# Tuning a nanobody against an Entamoeba EF-1-gamma domain

The starting design was a nanobody of 121 residues with no settled position on its target, an EF-1-gamma C-terminal domain-containing protein from Entamoeba. Nothing here was measured: every structure and every effect on binding is a prediction.

Target sequence, possibly one domain of the protein: MTEQEKVATETAEAEAPKVEFNLESWKRLYCNSEITESIPWFFEHFDSEHFTIWFSKYNTPVEMPQRFMVNNLVGGTIQRLDSLSRNGFGSILIFGEQSPYEIEALWVFTGHELPKEFTDCADTECYDTRKMDLNNEADKVIIKEFLAWEGDFGGRKNPDGRLFK

Starting nanobody: QVQLVESGGALVQPGGSLRLSCAASGFTVKSSSTRWYRQAPGKEREWVAGIMAIGGRKSYEDSVEGRFTISRDDARNTVYLQMNSLKPEDTAVYYCAASFVGKDFYDNPYWGQGTQVTVSS

A model of the two together, with the target as the first chain:
């Protein structure tokens, strides 16, 4: 046996695949684990080559009488995006104790662009959406806060929310 | 089974103090965000204070900041609300709530049954 054949065999065995990031594994972990486990795992395993992270802000003040109505509005949007459930994940938060409210959302999608189903949805026209950058510390803070549903949120407190999964 | 039980509500005079307790079972208070709410008669339930799961950072509604302190005892699996310098405006039923991001259909908080705080002379 040559030196290279021996090393190649041992290297192949020592390089057994690690758990790869995908939305199914992420959603399963997120639903079944505490945020103190799932959120570090997300950052450790996120695959920026195949997935992208996006941030949406509702582009006008939300002037509904009650916060639960804003929650229902968000629920309707999530229903209309149902075709993306296999290839998407979202965390949508509602801020404000009284009207007007704010809605902001974190999204994770397969691919490098917003999905056509997202951009074709009339509901998403009410949001300004940008790609997030994991090399930007401010963006990493937002991602962590929106996955954990806790943090400073730029000075806003006590969000309500829904998940898209 | 997740359960939250508030206690410590009482009738007190203005300027007095109370300590409310929120005993949790079915989950670990260290690993979830816990918050206190209150509801006065004829008013909507309002957020009062919160303590974060990660890092344990505390936050308060403006009208209670400096007077109320939220805290967490991991060993007893209990969250507290220390209320000092109580005012008649603090009269309400106080509820604790915990939410578990990523759980099933809706990420709805679990609520306790509430404890009555009455501040009157």
């Amino acid at each position: 046996m040559t030196e290279q054949e021996k090393v190649a065999t041992e290297t192949a065995e020592a390089e057994a695949p690690k758990v790869e990031f995908n939305l199914e594994s992420w959603k399963r972990l997120y639903c079944n684990s505490e945020i103190t486990e799932s959120i570090p795992w997300f950052f450790e395993h996120f695959d920026s080559e195949h997935f992208t992270i996006w941030f949406s802000k509702y582009n006008t003040p939300v002037e509904m009488p009650q916060r639960f109505m804003v929650n229902n509005l968000v629920g309707g949007t999530i229903q209309r995006l149902d075709s993306l459930s296999r290839n998407g994940f979202g965390s949508i938060l509602i801020f404000g104790e009284q009207s007007p409210y704010e809605i902001e959302a974190l999204w994770v999608f397969t691919g490098h662009e917003l999905p056509k189903e997202f951009t074709d949805c009339a509901d998403t026209e009410c949001y300004d959406t940008r790609k997030m950058d994991l090399n930007n510390e401010a963006d990493k803070v937002i991602i962590k806060e929106f996955l954990a549903w806790e943090g400073d949120f730029g000075g806003r407190k006590n969000p309500d929310g829904r998940l898209f999964k | 089974q997740v359960q939250l039980v508030e206690s410590g509500g009482a009738l007190v005079q203005p300027g007095g103090s109370l300590r409310l307790s929120c005993a949790a079972s079915g989950f670990t208070v260290k690993s979830s965000s816990t918050r206190w709410y209150r509801q006065a008669p004829g008013k909507e339930r309002e957020w009062v204070a919160g303590i974060m799961a990660i890092g344990g950072r505390k936050s308060y509604e403006d009208s209670v900041e400096g007077r109320f302190t939220i805290s967490r005892d991991d060993a007893r699996n209990t969250v507290y609300l220390q209320m000092n310098s109580l005012k008649p405006e603090d009269t309400a039923v106080y509820y604790c709530a915990a939410s578990f991001v990523g759980k099933d259909f809706y990420d709805n908080p679990y609520w306790g049954q509430g404890t009555q705080v009455t501040v009157s002379s």

Residues are numbered sequentially along each chain, without an antibody numbering scheme. Each mutant was compared with the parent sequence, meaning the best design at that point.

## 1. Positions 52, 54 and 104

The first mutant combined M to G at position 52 and I to L at position 54, both in CDR2, with D to S at position 104 in CDR3. The old residues had no reliably assigned contacts.

Predicted affinity rose sharply, and this became the parent sequence. L54 lay against target I35 and E150, with a backbone hydrogen bond to E150. G52 grazed E150, while S104 found no lasting partner. Removing methionine's bulk or reshaping residue 54 may have let CDR2 settle, but no single mutation could be credited.

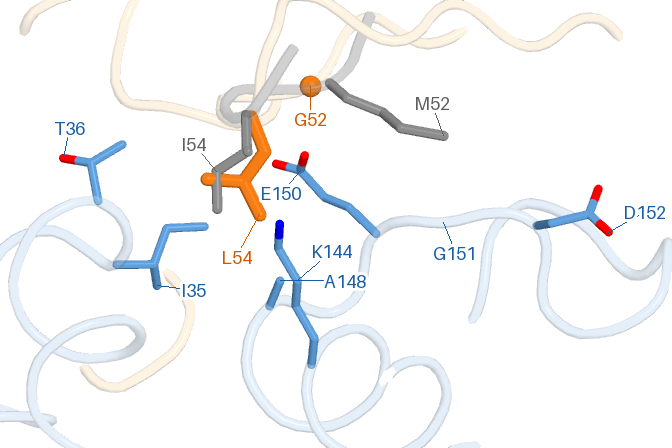
I to L at position 54 and M to G at position 52 near target I35, A148 and E150, with old side chains gray, new ones orange and target residues blue. In every panel, a dashed line is a polar contact in that particular model; the discussion ignores those that don't recur across predictions.

## 2. Positions 102, 103 and 107

CDR3 received G to W at position 102, K to I at position 103 and D to F at position 107. The old contacts were faint: G102 with target Y30, C31 and L163, K103 with target C31, N32 and S33, and D107 with target R162.

Predicted affinity fell, so the parent sequence stayed. In a shifted pose, W102 packed against target Y30, C31 and I35, and F107 against W149 and D160, while I103 had no steady contact. Backbone hydrogen bonds also formed to target G161 and L163. These added contacts did not explain the decline.

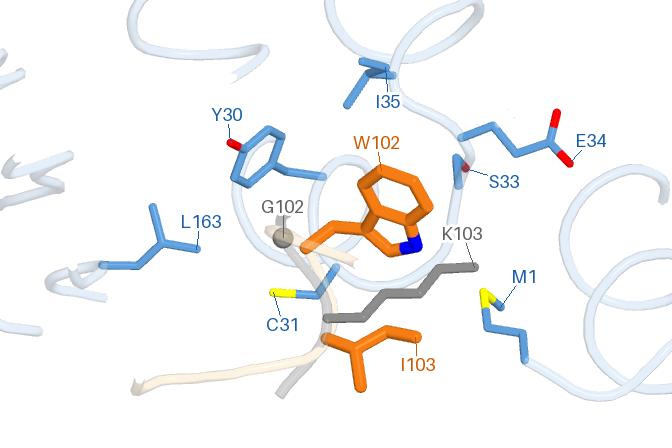
G to W at position 102 and K to I at position 103 near target Y30, C31 and I35.

## 3. Positions 35, 101 and 107

This mutant carried R to M at position 35, V to F at position 101 and D to E at position 107. R35, in CDR1, had hydrogen-bonded to target N158 and the P159 backbone. V101 had rested against target Y30, I35, A148 and W149, and D107 had brushed R162.

Predicted affinity was about unchanged, and the mutations were not kept. The nanobody docked differently, with F101 against target F55, K57 and D128 through R130, while M35 skimmed N59 and E107 skimmed G154. The tie therefore said little about how these side chains suited the original site.

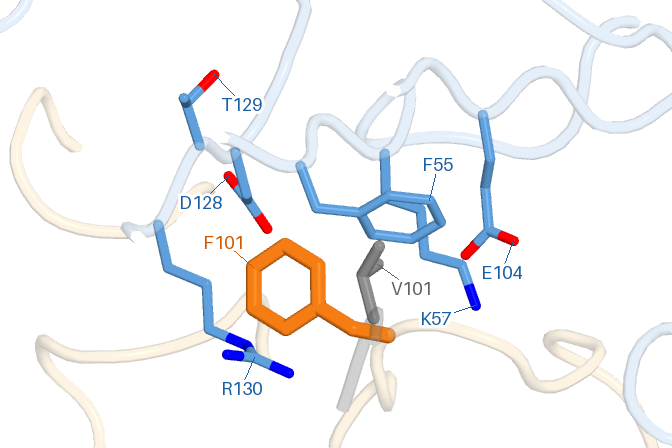
V to F at position 101 near target F55, K57 and R130, with the old binder laid onto the new pose.

## 4. Positions 33 and 35

The mutations were S to P at position 33 and R to N at position 35. Binder S33 had lightly touched target E150, and R35 had bonded to N158 and P159.

Predicted affinity fell steeply, and both were discarded. No dependable pose remained. Proline may have distorted CDR1, or asparagine may have been too short to reach arginine's partners.

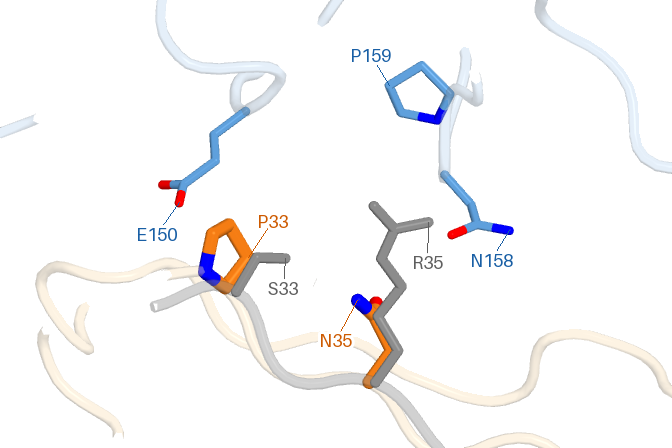
R to N at position 35 and S to P at position 33, laid onto the earlier pose near target E150, N158 and P159.

## 5. Position 105

A single mutation, F to G at position 105, removed a CDR3 ring that had no consistent contact with the target.

Predicted affinity rose, and G105 joined the parent sequence. Glycine made no steady contact either, and binder R35 lost its bond to target P159, so the gain had no clear explanation at the interface. Perhaps glycine let the loop adopt a more suitable shape.

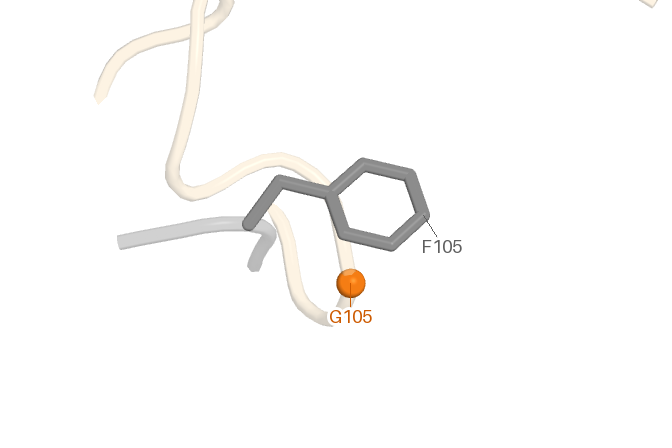
F to G at position 105, with the old binder laid onto the new pose and no target residue close enough to draw.

## 6. Positions 33 and 101

Here S to T at position 33 accompanied V to F at position 101. The serine had grazed target E150, and the valine had packed against W149.

A large fall in predicted affinity left the parent sequence in place. T33 still grazed E150, but F101 lay against target Y30 and I35, and binder K103 lost a salt bridge that it made with target E34 in the parent. The larger ring may have displaced CDR3 in this pose, though threonine could also have contributed.

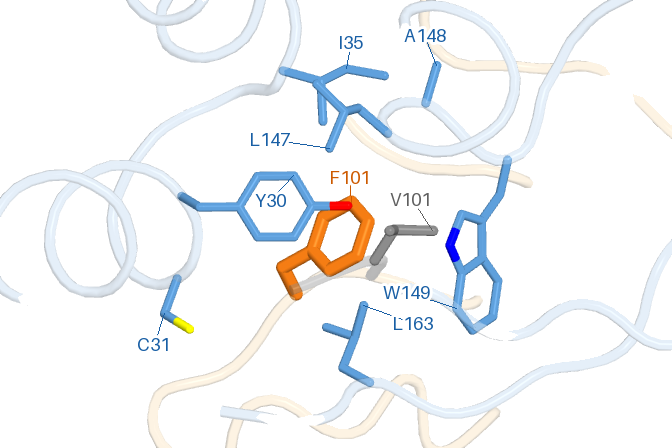
V to F at position 101 near target Y30, I35 and W149.

## 7. Positions 35 and 101

This mutant paired R to Q at position 35 with V to L at position 101, replacing the partners of target N158 and W149, respectively.

Predicted affinity fell far below the parent's, and the pair was dropped. In a different pose, Q35 bonded to the backbone of target N59, and L101 had no stable partner. Keeping residue 35 polar and residue 101 hydrophobic was apparently insufficient, suggesting that length and shape mattered.

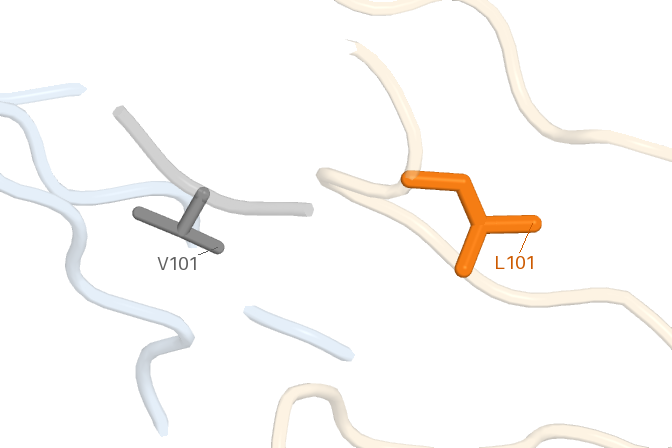
V to L at position 101, with the old binder laid onto the new pose and no target residue within drawing range.

## 8. Positions 35 and 54

The mutations were R to Y at position 35 and L to N at position 54. R35 had bonded to target N158. L54 had nestled among target I35, T36, A148 and E150, its backbone bonded to E150.

Predicted affinity fell heavily, and neither was retained. The nanobody could no longer be placed reliably. A polar amide probably suited leucine's largely nonpolar patch poorly, although its effect could not be separated from tyrosine's.

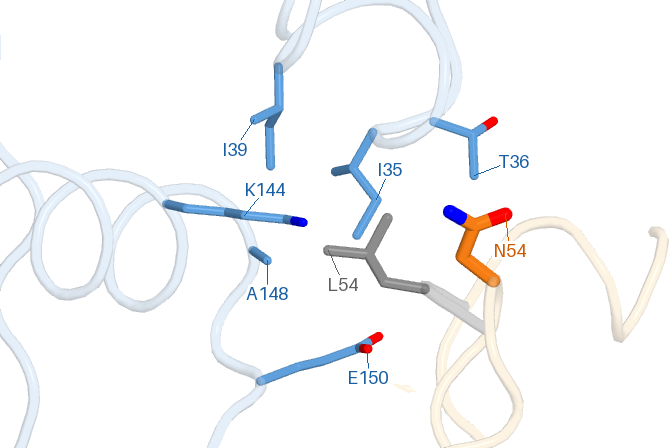
L to N at position 54, laid onto the earlier pose near target I35, T36 and A148.

## 9. Positions 54 and 103

L to K at position 54 came with K to F at position 103. The leucine had covered the patch around target I35, and the lysine had formed the salt bridge with target E34.

The result was a steep fall in predicted affinity, and the parent sequence stood. The binder moved elsewhere, leaving K54 without a steady contact and the F103 backbone bonded to target R130. The cost of burying a charge and the loss of a salt bridge could both have disfavored the earlier pose.

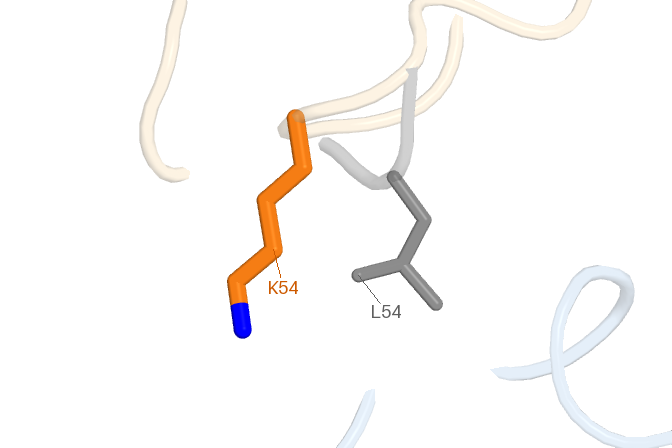
L to K at position 54, with the old binder laid onto the new pose and no target residue near enough to show.

## 10. Position 102

The only mutation was G to V at position 102, whose backbone had hydrogen-bonded to target K165.

Predicted affinity fell sharply, so glycine stayed. The pose changed, and V102 made no lasting contact. Glycine fits tight spaces and permits backbone angles that other residues resist. Either property could explain this result, and would also fit the decline of the mutant carrying tryptophan here.

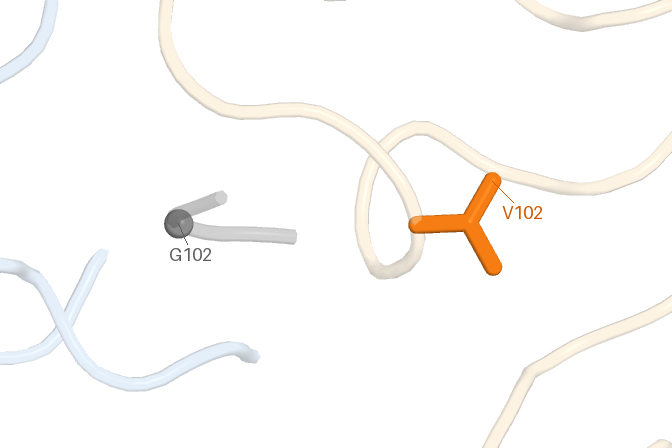
G to V at position 102, with the old binder laid onto the new pose and no target residue close enough to draw.

## 11. Position 54

L to N at position 54 now appeared alone, replacing the side chain that touched target I35, T36, A148 and E150.

Predicted affinity fell by a wide margin, and leucine was kept. The nanobody adopted another pose, in which N54 had no regular partner. Because the two residues are similar in size, this mutant pointed to hydrophobic character as the important property.

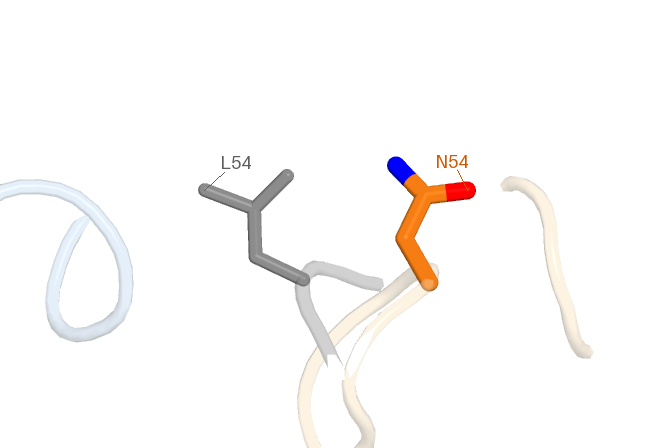
L to N at position 54, with the old binder laid onto the new pose and no target residue within drawing range.

## 12. Positions 35 and 57

Two arginines changed: R to T at position 35 and R to G at position 57. R35 had bonded to target N158. R57 had lain along target G151 and D152, hydrogen-bonding to the backbone of the first and forming a salt bridge with the second.

Predicted affinity fell greatly, and both arginines stayed. The mutant had no well-defined pose. Losing two long, positive side chains probably removed polar anchors beside an acidic stretch of the target, though their separate shares were unknown.

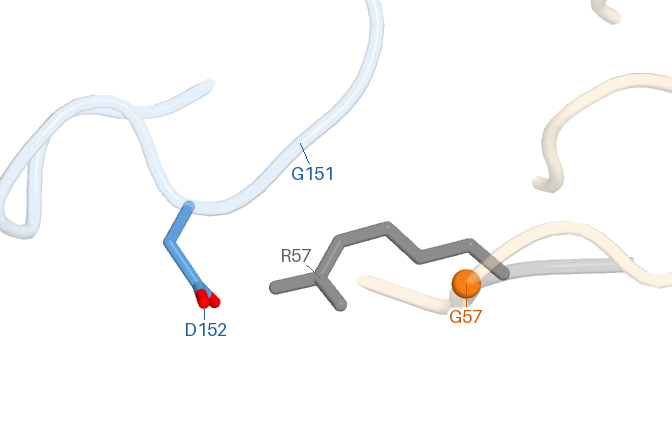
R to G at position 57, laid onto the earlier pose near target G151 and D152.

## 13. Positions 54 and 57

L to R at position 54 and R to L at position 57 swapped the residue on the target's I35 patch with the one paired to target D152.

The swap was rejected after a large fall in predicted affinity. In a shifted pose, R54 contacted target T119, T124 and E125, and L57 met E125 and C126. Binder W47, V101 and K103 lost their respective contacts with target E97, W149 and E34. With composition unchanged, the placement of charge and hydrophobicity appeared decisive.

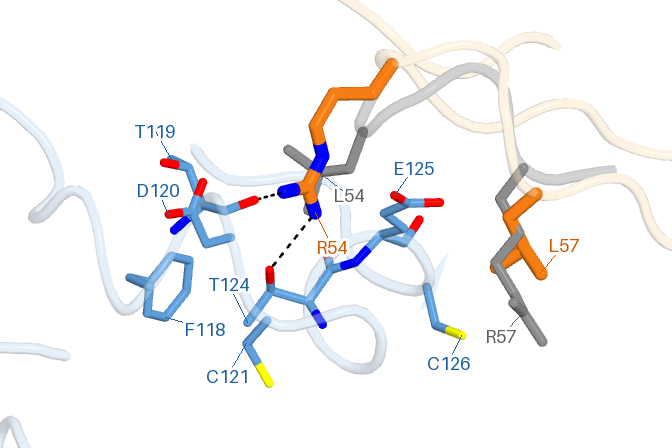
L to R at position 54 and R to L at position 57 near target T119, E125 and C126, with the old binder laid onto the new pose.

## 14. Positions 57, 101 and 103

This mutant combined R to Y at position 57, V to Y at position 101 and K to R at position 103. R57 had engaged target G151 and D152, V101 had touched W149, and K103 had paired with E34.

Predicted affinity fell, and none was carried forward. Y57 rested on target E150 and G151, Y101 met target I35, and R103 had no steady partner. Binder S31 gained a hydrogen bond to E34, which probably could not offset the lost salt bridges.

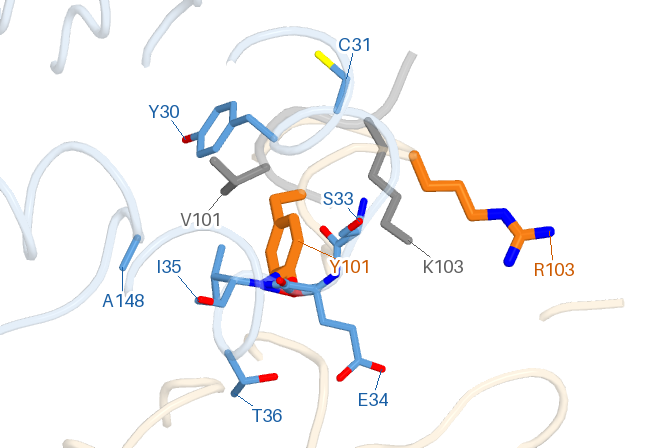
V to Y at position 101 and K to R at position 103 near target Y30, E34 and I35.

## 15. Positions 31, 53 and 54

The mutations were S to I at position 31, A to L at position 53 and L to I at position 54. Binder S31 had touched target E34. A53 and L54 had both packed against target I35 and bonded through their backbones to E150.

Predicted affinity fell a long way, leaving the parent sequence unchanged. No trustworthy pose emerged. Extra bulk at positions 31 and 53 may have crowded the interface, or isoleucine's branching near the backbone may have fitted poorly.

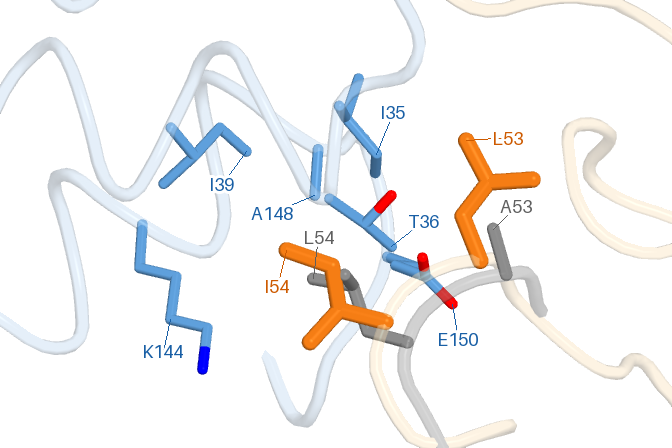
L to I at position 54 and A to L at position 53, laid onto the earlier pose near target I35, A148 and E150.

## 16. Positions 52 and 54

G to D at position 52 accompanied L to F at position 54. The glycine had just brushed target E150, and the leucine had contacted I35, T36, A148 and E150.

Predicted affinity rose, and both mutations were kept. F54 retained the backbone bond to E150 and the packing on target I35, T36 and A148, while also reaching I39 and K144. D52 hydrogen-bonded to the backbone of target G151 and lay against E150 despite their like charges. Binder K103 gained contact with target S33, and W47 lost contact with target E97. Broader packing, the new hydrogen bond or both may have outweighed the repulsion.

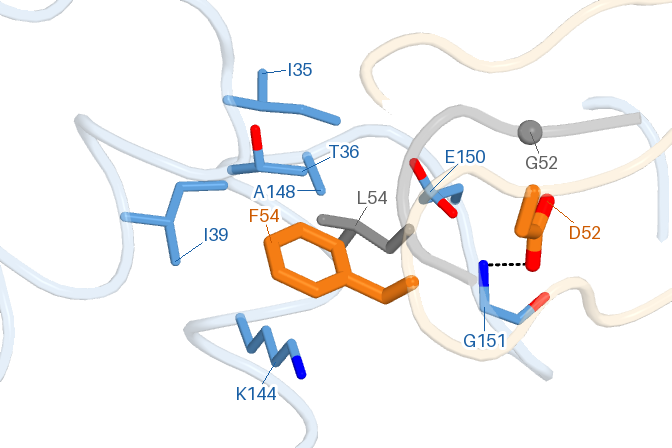
L to F at position 54 and G to D at position 52 near target I35, I39, K144, E150 and G151.

## The best design and what the target favored

Mutant 16 was the best overall, with a confidently modelled interface and predicted affinity far above that of the start. It carried D52, F54, S104 and G105 as its changes.

Final nanobody: QVQLVESGGALVQPGGSLRLSCAASGFTVKSSSTRWYRQAPGKEREWVAGIDAFGGRKSYEDSVEGRFTISRDDARNTVYLQMNSLKPEDTAVYYCAASFVGKSGYDNPYWGQGTQVTVSS

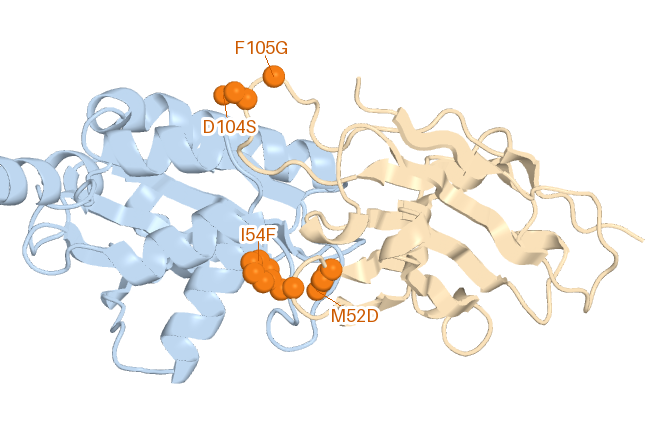
The whole final complex, with the target pale blue, the binder pale orange and side chains that differ from the start as orange spheres.

The predictions favored an interface centered on CDR2. Binder position 54 did best with leucine or phenylalanine against the helical patch around target I35 and A148. Beside it, a small A53 shared the backbone bonding to target E150, position 52 accepted glycine or, alongside F54, aspartate, and R57 supplied a positive partner for target D152.

In CDR3, the favored residues were a compact V101 against target W149, glycine at positions 102 and 105, and K103 opposite target E34, with S104 bonding backbone to backbone with target C31. In CDR1, S31 touched E34, and R35 finished bonded to the W149 backbone, although R35 was never changed alone. The framework added untested contacts around target K157 through W47, Y60 and the acidic D62 and E65.

The predictions argued most directly against asparagine at binder position 54 and valine at position 102. Combined mutants also cautioned against positive charge at 54, replacing R35, R57 or K103, and adding bulk at 31, 33, 53 or 101. Larger side chains appeared in an improved design only at positions 52 and 54, where they extended the existing contacts.